# Shaping a minibinder against a Sodalis ligni ankyrin repeat protein

A phenylalanine on a loop marks the binding site on this target, an ankyrin repeat domain-containing protein from Sodalis ligni. It belongs to a largely nonpolar surface flanked by aspartates on one side and arginines on the other.

Target sequence: MIKSGQCDINKQGSEGTTALHIAAKKGDIGIVRLLLEREDINVNCVHEDGDTALMVALAEKKYDVAKALMARKNINIRTKNNLGFSLLHIAMLHERGEQSIVNALLVKGLNVNDKSNDGFTPLEIAITQGFKAGVEALLLHPHTKAGLSQDRIKNHQLRALRTNQHEIAKIFERLSGTKMMSAQEFLHTYKR

Starting 63-residue minibinder: MIDEDELTEEEKEIYSKYLPALLRNYKDKRSGRPDLSKKASKEAREISEKLYKLSGGKYLKPQ

In silico complex, binder last:
Amino acid sequence: MIKSGQCDINKQGSEGTTALHIAAKKGDIGIVRLLLEREDINVNCVHEDGDTALMVALAEKKYDVAKALMARKNINIRTKNNLGFSLLHIAMLHERGEQSIVNALLVKGLNVNDKSNDGFTPLEIAITQGFKAGVEALLLHPHTKAGLSQDRIKNHQLRALRTNQHEIAKIFERLSGTKMMSAQEFLHTYKR
Amino acid sequence: MIDEDELTEEEKEIYSKYLPALLRNYKDKRSGRPDLSKKASKEAREISEKLYKLSGGKYLKPQ
């Protein structure tokens, strides 16, 4: 039997999705656990957009599924999808992202300065999406701080102001060590 | 890769809308809303084209 049975659990349907991708998207932790009990499960399959099931779970805010997948010893947390997004980029997608997952990814040594295919870092996604706790977690990381010039701090403050993220803009104002432009001053000076 | 420091103020304002549009497209595609994903993808493409025209072709859309 050349490949009997093994392809069924990892069979890729339309758009390259597996049963694990589908269960992860739905947040069905019961089905995910059943799939993970199979010795032949490939937790690292990617669909046609390059997402693993873990990436799908995280992007869909299915955090109990994401945590279950991250607990697998054979999980590849360093894969990037077809936009060049790492798990750290994807963790920043939502204003109310899951802090415990962000912290776990940072402890596992994911690159805080990683750039997507379009040149965006996880910090820039977190600023744009209003994920204040994610911004704060990234800024505590030494490699983030090592890459922050005054020009970069100013650019991040402006990014926050242009996306109406005023609480985040205050964070970068304080980082400069010099009084930076307030939201009101920005609107008066730099509005369109 | 775009160097934000080299953008004019008009280009910076347009560029500031690119990442939000890209992320909306990504999220809508994952949520199974293809009509919203297609709209967001069109929005991101239009923003990229506008930057290309304003810069005189200096900025290429990354793949």
């Amino acid at each position: 039997m050349i490949k009997s049975g093994q392809c069924d659990i990892n069979k890729q349907g339309s758009e390259g999705t597996t049963a694990l991708h589908i269960a992860a998207k739905k947040g069905d932790i019961g089905i995910v656990r059943l799939l993970l009990e199979r010795e032949d499960i490939n937790v690292n399959c990617v669909h046609e957009d390059g997402d693993t099931a873990l990436m799908v779970a995280l992007a869909e805010k299915k955090y109990d599924v994401a945590k279950a997948l991250m607990a697998r010893k054979n999980i590849n947390i360093r894969t990037k999808n077809n936009l060049g997004f790492s798990l750290l980029h994807i963790a920043m997608l939502h204003e109310r992202g899951e802090q415990s997952i962000v912290n776990a990814l940072l402890v596992k040594g994911l690159n805080v300065n990683d750039k997507s295919n379009d040149g965006f870092t996880p910090l820039e996604i977190a600023i744009t999406q209003g994920f204040k706790a994610g911004v704060e977690a990234l800024l505590l990381h030494p490699h983030t701080k090592a890459g922050l010039s005054q020009d970069r701090i100013k650019n991040h403050q402006l990014r926050a102001l242009r996306t109406n993220q005023h609480e985040i803009a205050k964070i970068f104002e304080r980082l400069s060590g010099t009084k930076m432009m307030s939201a009101q001053e920005f609107l008066h000076t730099y509005k369109r | 890769m775009i160097d934000e420091d080299e953008l004019t103020e008009e280009e910076k304002e347009i560029y500031s809308k690119y990442l939000p549009a890209l992320l909306r497209n990504y999220k809508d595609k994952r949520s199974g809303r293809p009509d919203l994903s297609k709209k967001a993808s069109k929005e991101a493409r239009e923003i990229s084209e506008k930057l290309y025209k304003l810069s005189g072709g200096k900025y290429l859309k990354p793949q």

All structures and effects described here were predicted by computation, and none was measured.

In the starting model, the binder's first helix lay across the site. Its Tyr15, Tyr18 and Leu19 gathered around that phenylalanine, target Phe120, while its Leu23 and Tyr26 covered neighboring nonpolar residues. Each candidate was made from, and compared with, the best design so far, called the baseline.

## Candidate 1: P62S

The replacement P62S left predicted binding essentially unchanged. Binder Pro62, in the terminal loop, had only grazed target Asp118, and serine found no lasting partner, so little was at stake. The starting design remained the baseline.

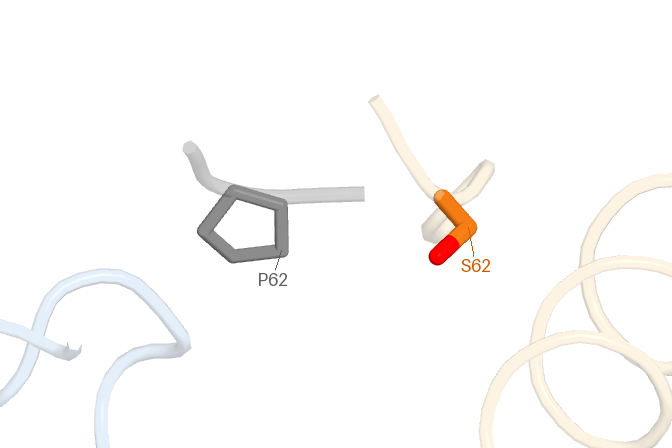
P62S, with the old binder laid onto the new pose, the old side chain gray and the new one orange; target residues, blue in close-ups, are too distant to appear. Dashes in these pictures mark polar contacts in a single prediction; the text follows the consensus of the predictions, so the two can differ.

## Candidate 2: E4D/L19F/G32S

E4D/L19F/G32S was predicted to impair binding severely and was discarded. Binder Leu19 had nestled against target Phe120, Glu124, Ile125 and Thr128, binder Glu4 had paired with target Arg159, and binder Gly32 had brushed target Lys25. The candidate could not be placed reliably, so its contacts are unknown. Phenylalanine may have been too bulky, but its effect was not isolated.

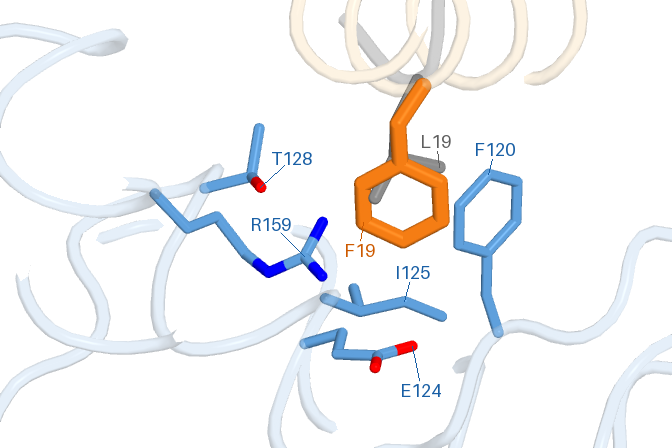
L19F with target Phe120, Glu124, Ile125, Thr128 and Arg159.

## Candidate 3: E4K/L19T

E4K/L19T brought a large predicted loss, and the baseline stood. Again no trustworthy pose emerged. Lysine reversed the binder charge that had attracted target Arg159, while threonine offered less nonpolar surface than leucine to the patch around target Phe120. Either change could have contributed.

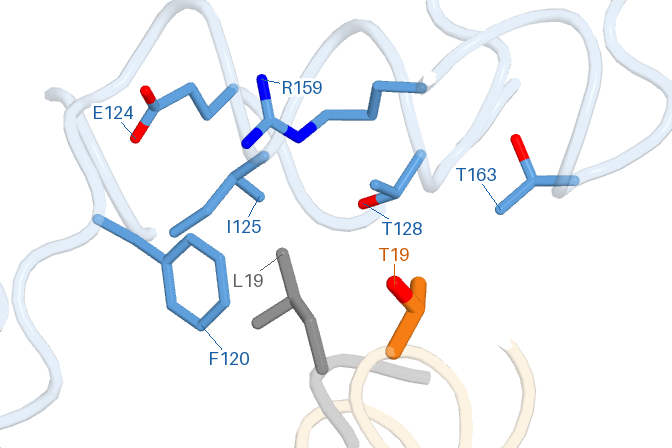
L19T with target Phe120, Glu124, Ile125, Thr128, Arg159 and Thr163.

## Candidate 4: E9D/E49R

With E9D/E49R, expected affinity stayed about the same, and neither replacement was kept. Shortening binder Glu9 removed its salt bridge to target Arg162, and the bridges from binder Glu13 to target Arg162 and binder Arg30 to target Asp49 also disappeared. Binder position 49, on the second helix, made no steady contact in either form. These ion pairs apparently added little, as is common when water competes for the charges.

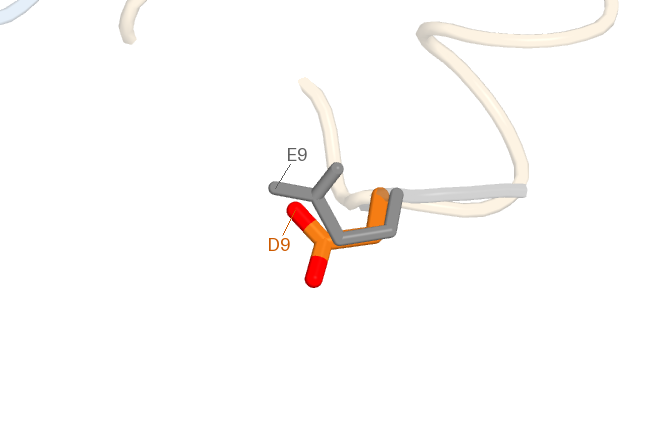
E9D, with the old binder laid onto the new pose and no target residue near enough to draw.

## Candidate 5: P20V/K61L/P62S

P20V/K61L/P62S was predicted to strengthen binding greatly and became the baseline. Binder Leu61 rested against target Asp118, where lysine had made no steady contact, and binder Ser62 hydrogen-bonded to that aspartate through both backbone and side chain. Binder Tyr15 gained a bond to the same residue's backbone.

In the binder's first helix, Val20 only skimmed target Thr128 and Thr163, whereas proline had sat firmly against Thr128. Some contacts with target Arg162 and Asp49 were lost too. Removing a proline may have relaxed the helix by restoring a backbone hydrogen-bond donor. Since P62S alone had been neutral, the gain evidently required at least one of its companions.

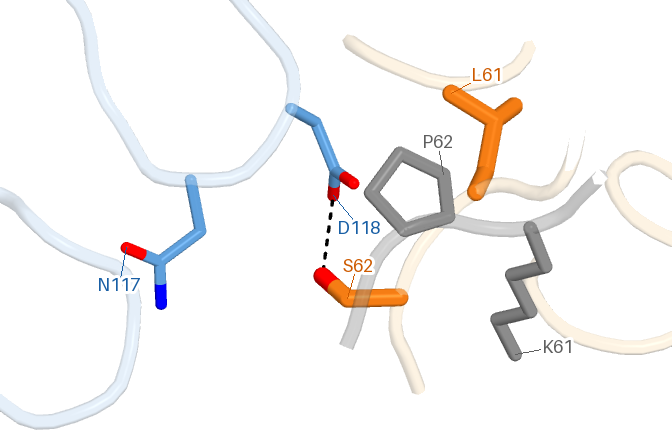
P62S and K61L beside target Asn117 and Asp118.

## Candidate 6: S31A

S31A was expected to enhance affinity and was carried forward. In the baseline, binder Ser31 at the end of the first helix scarcely reached target Glu60. Alanine restored the backbone hydrogen bond seen there in the starting design. Because alanine favors helices more than serine does, it plausibly steadied this last turn.

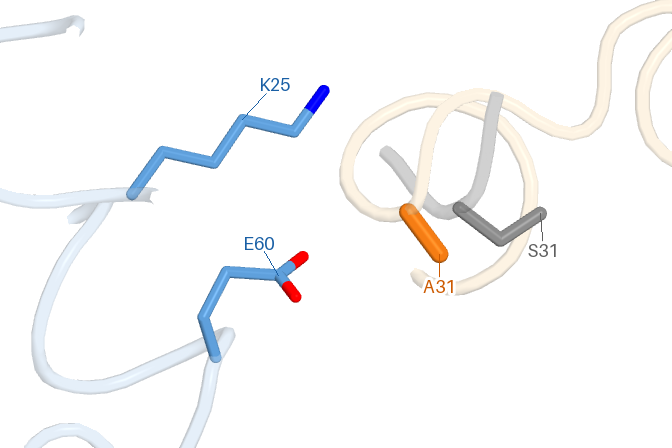
S31A with target Lys25 and Glu60.

## Candidate 7: Y15M/V20L/R30N

Y15M/V20L/R30N made no appreciable difference to predicted binding and was not adopted. Binder Met15 still covered target Phe120 but lacked tyrosine's bond to target Asp118. Binder Asn30 gave up the salt bridges to target Asp49 and Asp51 and leaned on target Ala59 and Glu60, while binder Leu20 made fuller contact with target Thr128 and Thr163. Added packing may have offset the lost polar interactions.

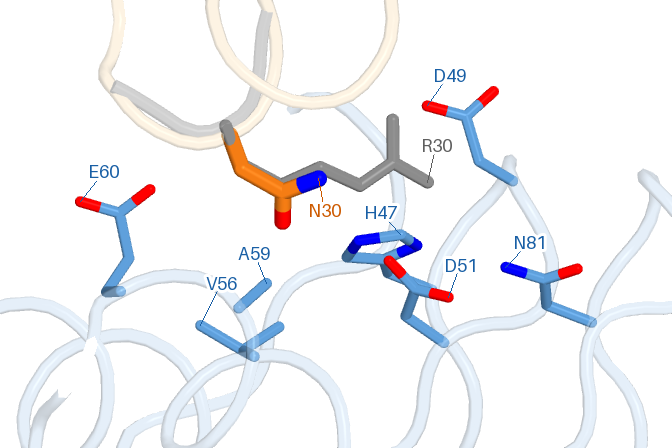
R30N among target His47, Asp49, Asp51, Val56, Ala59, Glu60 and Asn81.

## Candidate 8: R30K/S41A

R30K/S41A produced a predicted gain and became the baseline. Binder Lys30 preserved arginine's salt bridges to target Asp49 and Asp51 and its backbone bond to target Lys25, and added packing against target Ala59 and Glu60. Binder Tyr26 settled against target Asp51 while losing contact with target Asn81 and Phe85.

The slimmer lysine may fit this acidic corner better. Binder position 41 stayed off the interface, but alanine could have stabilized the second helix, so neither replacement can take sole credit.

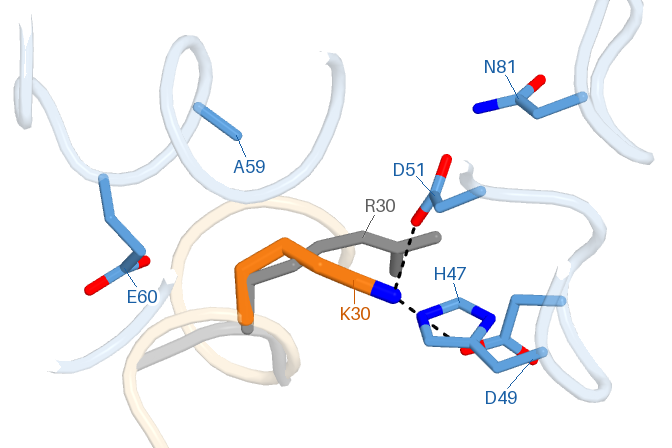
R30K among target His47, Asp49, Asp51, Ala59, Glu60 and Asn81.

## Candidate 9: L23A/K29Y

L23A/K29Y was predicted to weaken binding and was set aside. Binder Leu23 had filled the space by target Phe85, Ile125 and Gln129, whereas alanine made only glancing contact with target Leu93 and Gln129. Binder Tyr29 exchanged lysine's salt bridge to target Asp49 for a hydrogen bond to target Glu15. Both lost burial and lost charge pairing are plausible causes.

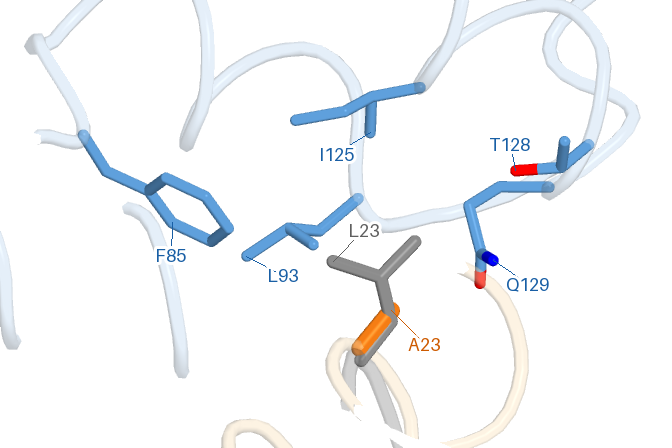
L23A with target Phe85, Leu93, Ile125, Thr128 and Gln129.

## Candidate 10: L36E/K50E

Predicted affinity held level with L36E/K50E, and the baseline was retained. Both positions lay on the binder's second helix, with no stable target contact before or after, which probably explains why the added negative charge was tolerated.

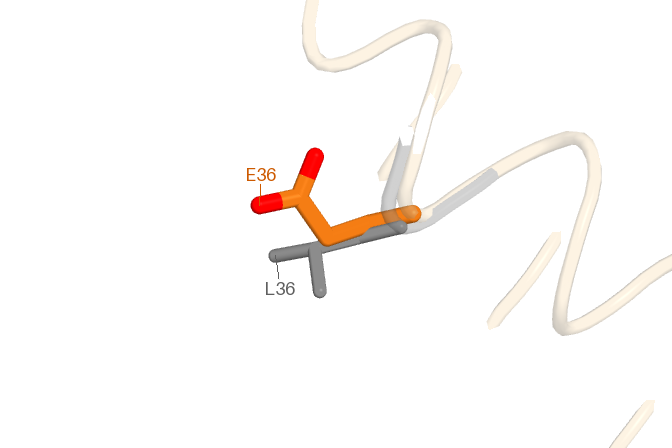
L36E, with no target residue close enough to show.

## Candidate 11: L22F/K30P/A31P

L22F/K30P/A31P was expected to reduce affinity sharply and was rejected. Binder Pro30 lost the salt bridges to target Asp49 and Asp51 and the backbone bond to target Lys25. Binder Pro31 touched target Lys25 and Val56 but lost the bond to target Glu60, and binder Tyr26 let go of target Asp51. Binder Phe22 kept leucine's contact with target Leu83 and added target Phe85.

Candidate 7 had shed the same salt bridges without a net penalty, so distortion of the helix end by consecutive prolines is the likelier explanation.

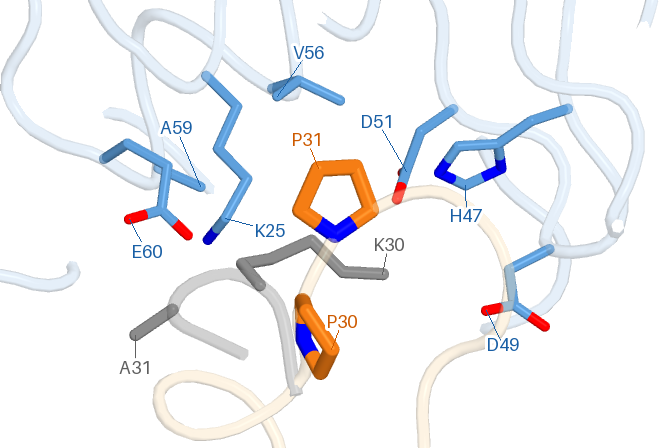
K30P and A31P with target Lys25, His47, Asp49, Asp51, Val56, Ala59 and Glu60.

## Candidate 12: I2V/L36E/K50E

I2V/L36E/K50E gave neither a predicted gain nor a loss and was not kept. Binder residue 2 merely brushed the target loop around Asp118 and Gly119, whether as isoleucine or valine, and the two glutamates again stayed clear of the target. A hydrogen bond from binder Asp5 to target Asn155 vanished without evident cost.

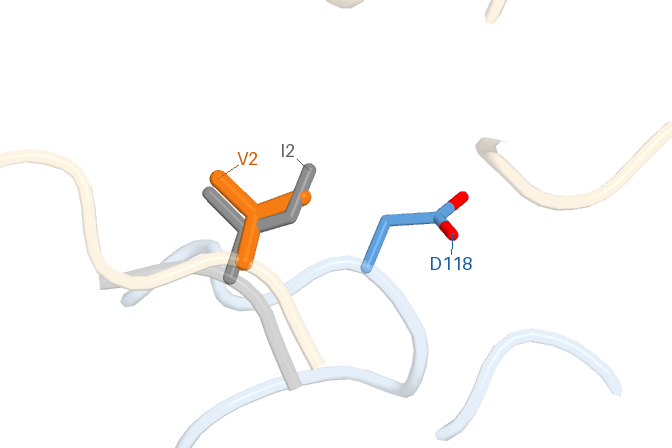
I2V beside target Asp118.

## Candidate 13: E9A/E13A/L19Q

A large predicted loss followed E9A/E13A/L19Q, leaving the baseline in place. Binder Gln19 still met target Phe120 and hydrogen-bonded to target Thr128, but lacked leucine's packing against target Glu124 and Ile125. The two alanines largely released target Arg162, and contact with target Tyr190 was lost.

Salt bridges to that arginine had seemed dispensable in candidate 4, so suspicion falls on the polar amide placed in a nonpolar patch, although no candidate changed binder Leu19 alone.

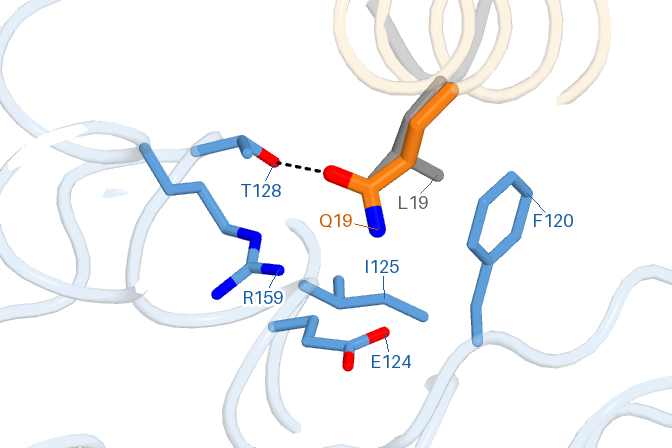
L19Q with target Phe120, Glu124, Ile125, Thr128 and Arg159.

## Candidate 14: I14L/N25A

I14L/N25A was predicted to bind about as well as the baseline, which stayed. Although both positions belonged to the binder's first helix, neither engaged the target steadily in either form. Elsewhere, binder Lys29 gained a salt bridge to target Glu48 while binder Leu19 and Tyr26 lost some packing.

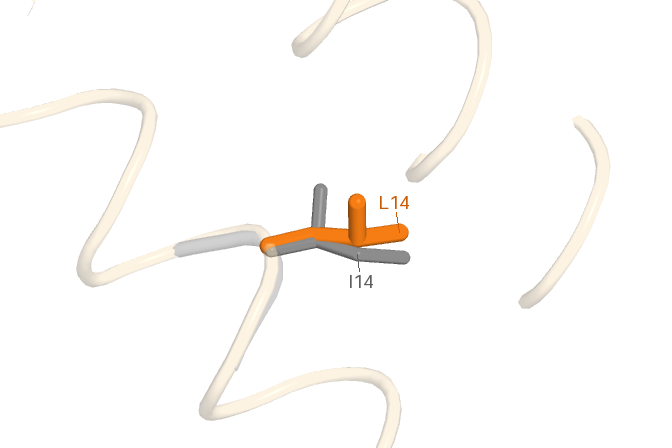
I14L, with no target residue within drawing distance.

## Candidate 15: I2A/L23T/Q63Y

I2A/L23T/Q63Y was predicted to impair binding and was dropped. Binder Thr23 hydrogen-bonded to target Gln129 and touched target Leu93, but abandoned target Phe85 and Ile125. Binder positions 2 and 63 remained marginal, near target Gly119 and Leu83 respectively. Together with candidate 9, this suggests that binder position 23 needs nonpolar bulk that a hydrogen bond does not replace.

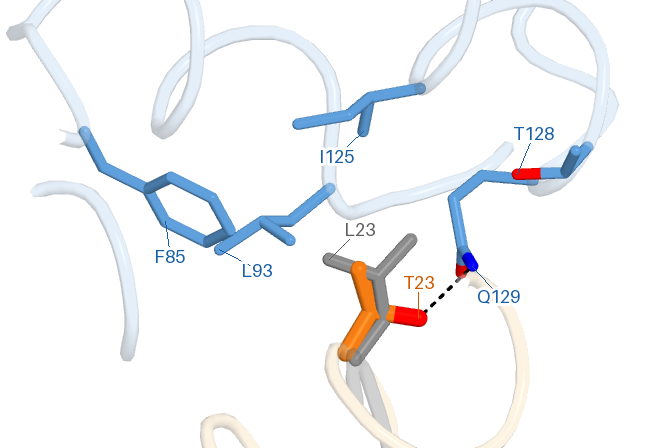
L23T with target Phe85, Leu93, Ile125, Thr128 and Gln129.

## Candidate 16: E4R

E4R was expected to reduce affinity and was not retained. Binder Glu4, in the opening loop, had bridged target Arg152 and Arg159 despite lying near the like charge of target Glu124. Arginine paired with that glutamate and bonded to the backbone of target Gly119, but forfeited both original bridges and brought positive charge beside target Arg159. The bond from binder Asp5 to target Asn155 also went. The target's arginines appear to outweigh its glutamate here.

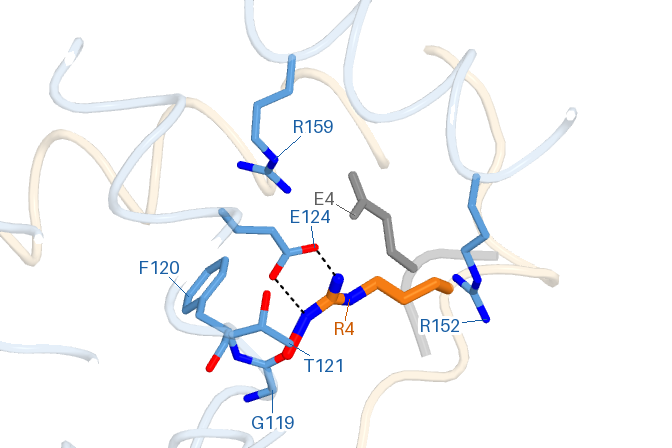
E4R with target Gly119, Phe120, Thr121, Glu124, Arg152 and Arg159.

## The design with P20V/R30K/S31A/S41A/K61L/P62S

Candidate 8 was the best overall, combining its own replacements with those of candidates 5 and 6. Its interface was modelled with confidence, and it was predicted to bind far more strongly than the starting design.

Final sequence: MIDEDELTEEEKEIYSKYLVALLRNYKDKKAGRPDLSKKAAKEAREISEKLYKLSGGKYLLSQ

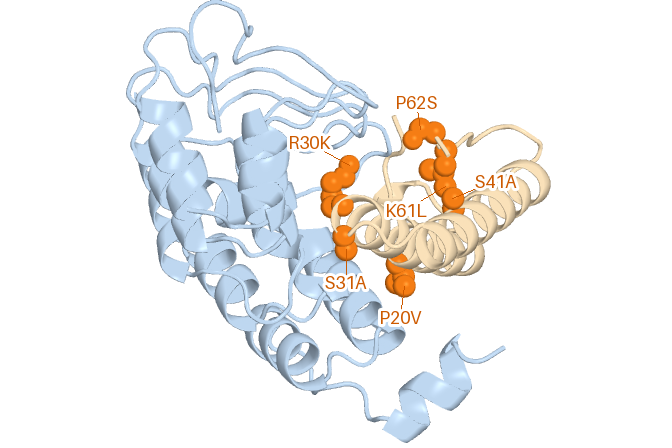
The final complex, with the target pale blue, the binder pale orange and side chains that differ from the start as orange spheres.

The predictions favor a binder helix with a nonpolar center: Leu19 against target Phe120 and Ile125, and Leu23 against target Phe85 and Ile125. Around these, binder Tyr15, Tyr18 and Tyr26 combined packing with hydrogen bonds to target Asp118 or Asp51, although the latter two tyrosines were never varied.

At the edges, they favor an acidic binder residue 4 facing target Arg152 and Arg159, and lysine at binder position 30 facing target Asp49 and Asp51, followed by alanine at 31. Binder Leu61 and Ser62 beside target Asp118 were favored as a set with Val20. The second-helix positions tested were permissive.

The changes to avoid, judging mostly from combined replacements, are polar or aromatic residues at binder position 19, small or polar ones at 23, positive charge at 4, and prolines at 30 and 31.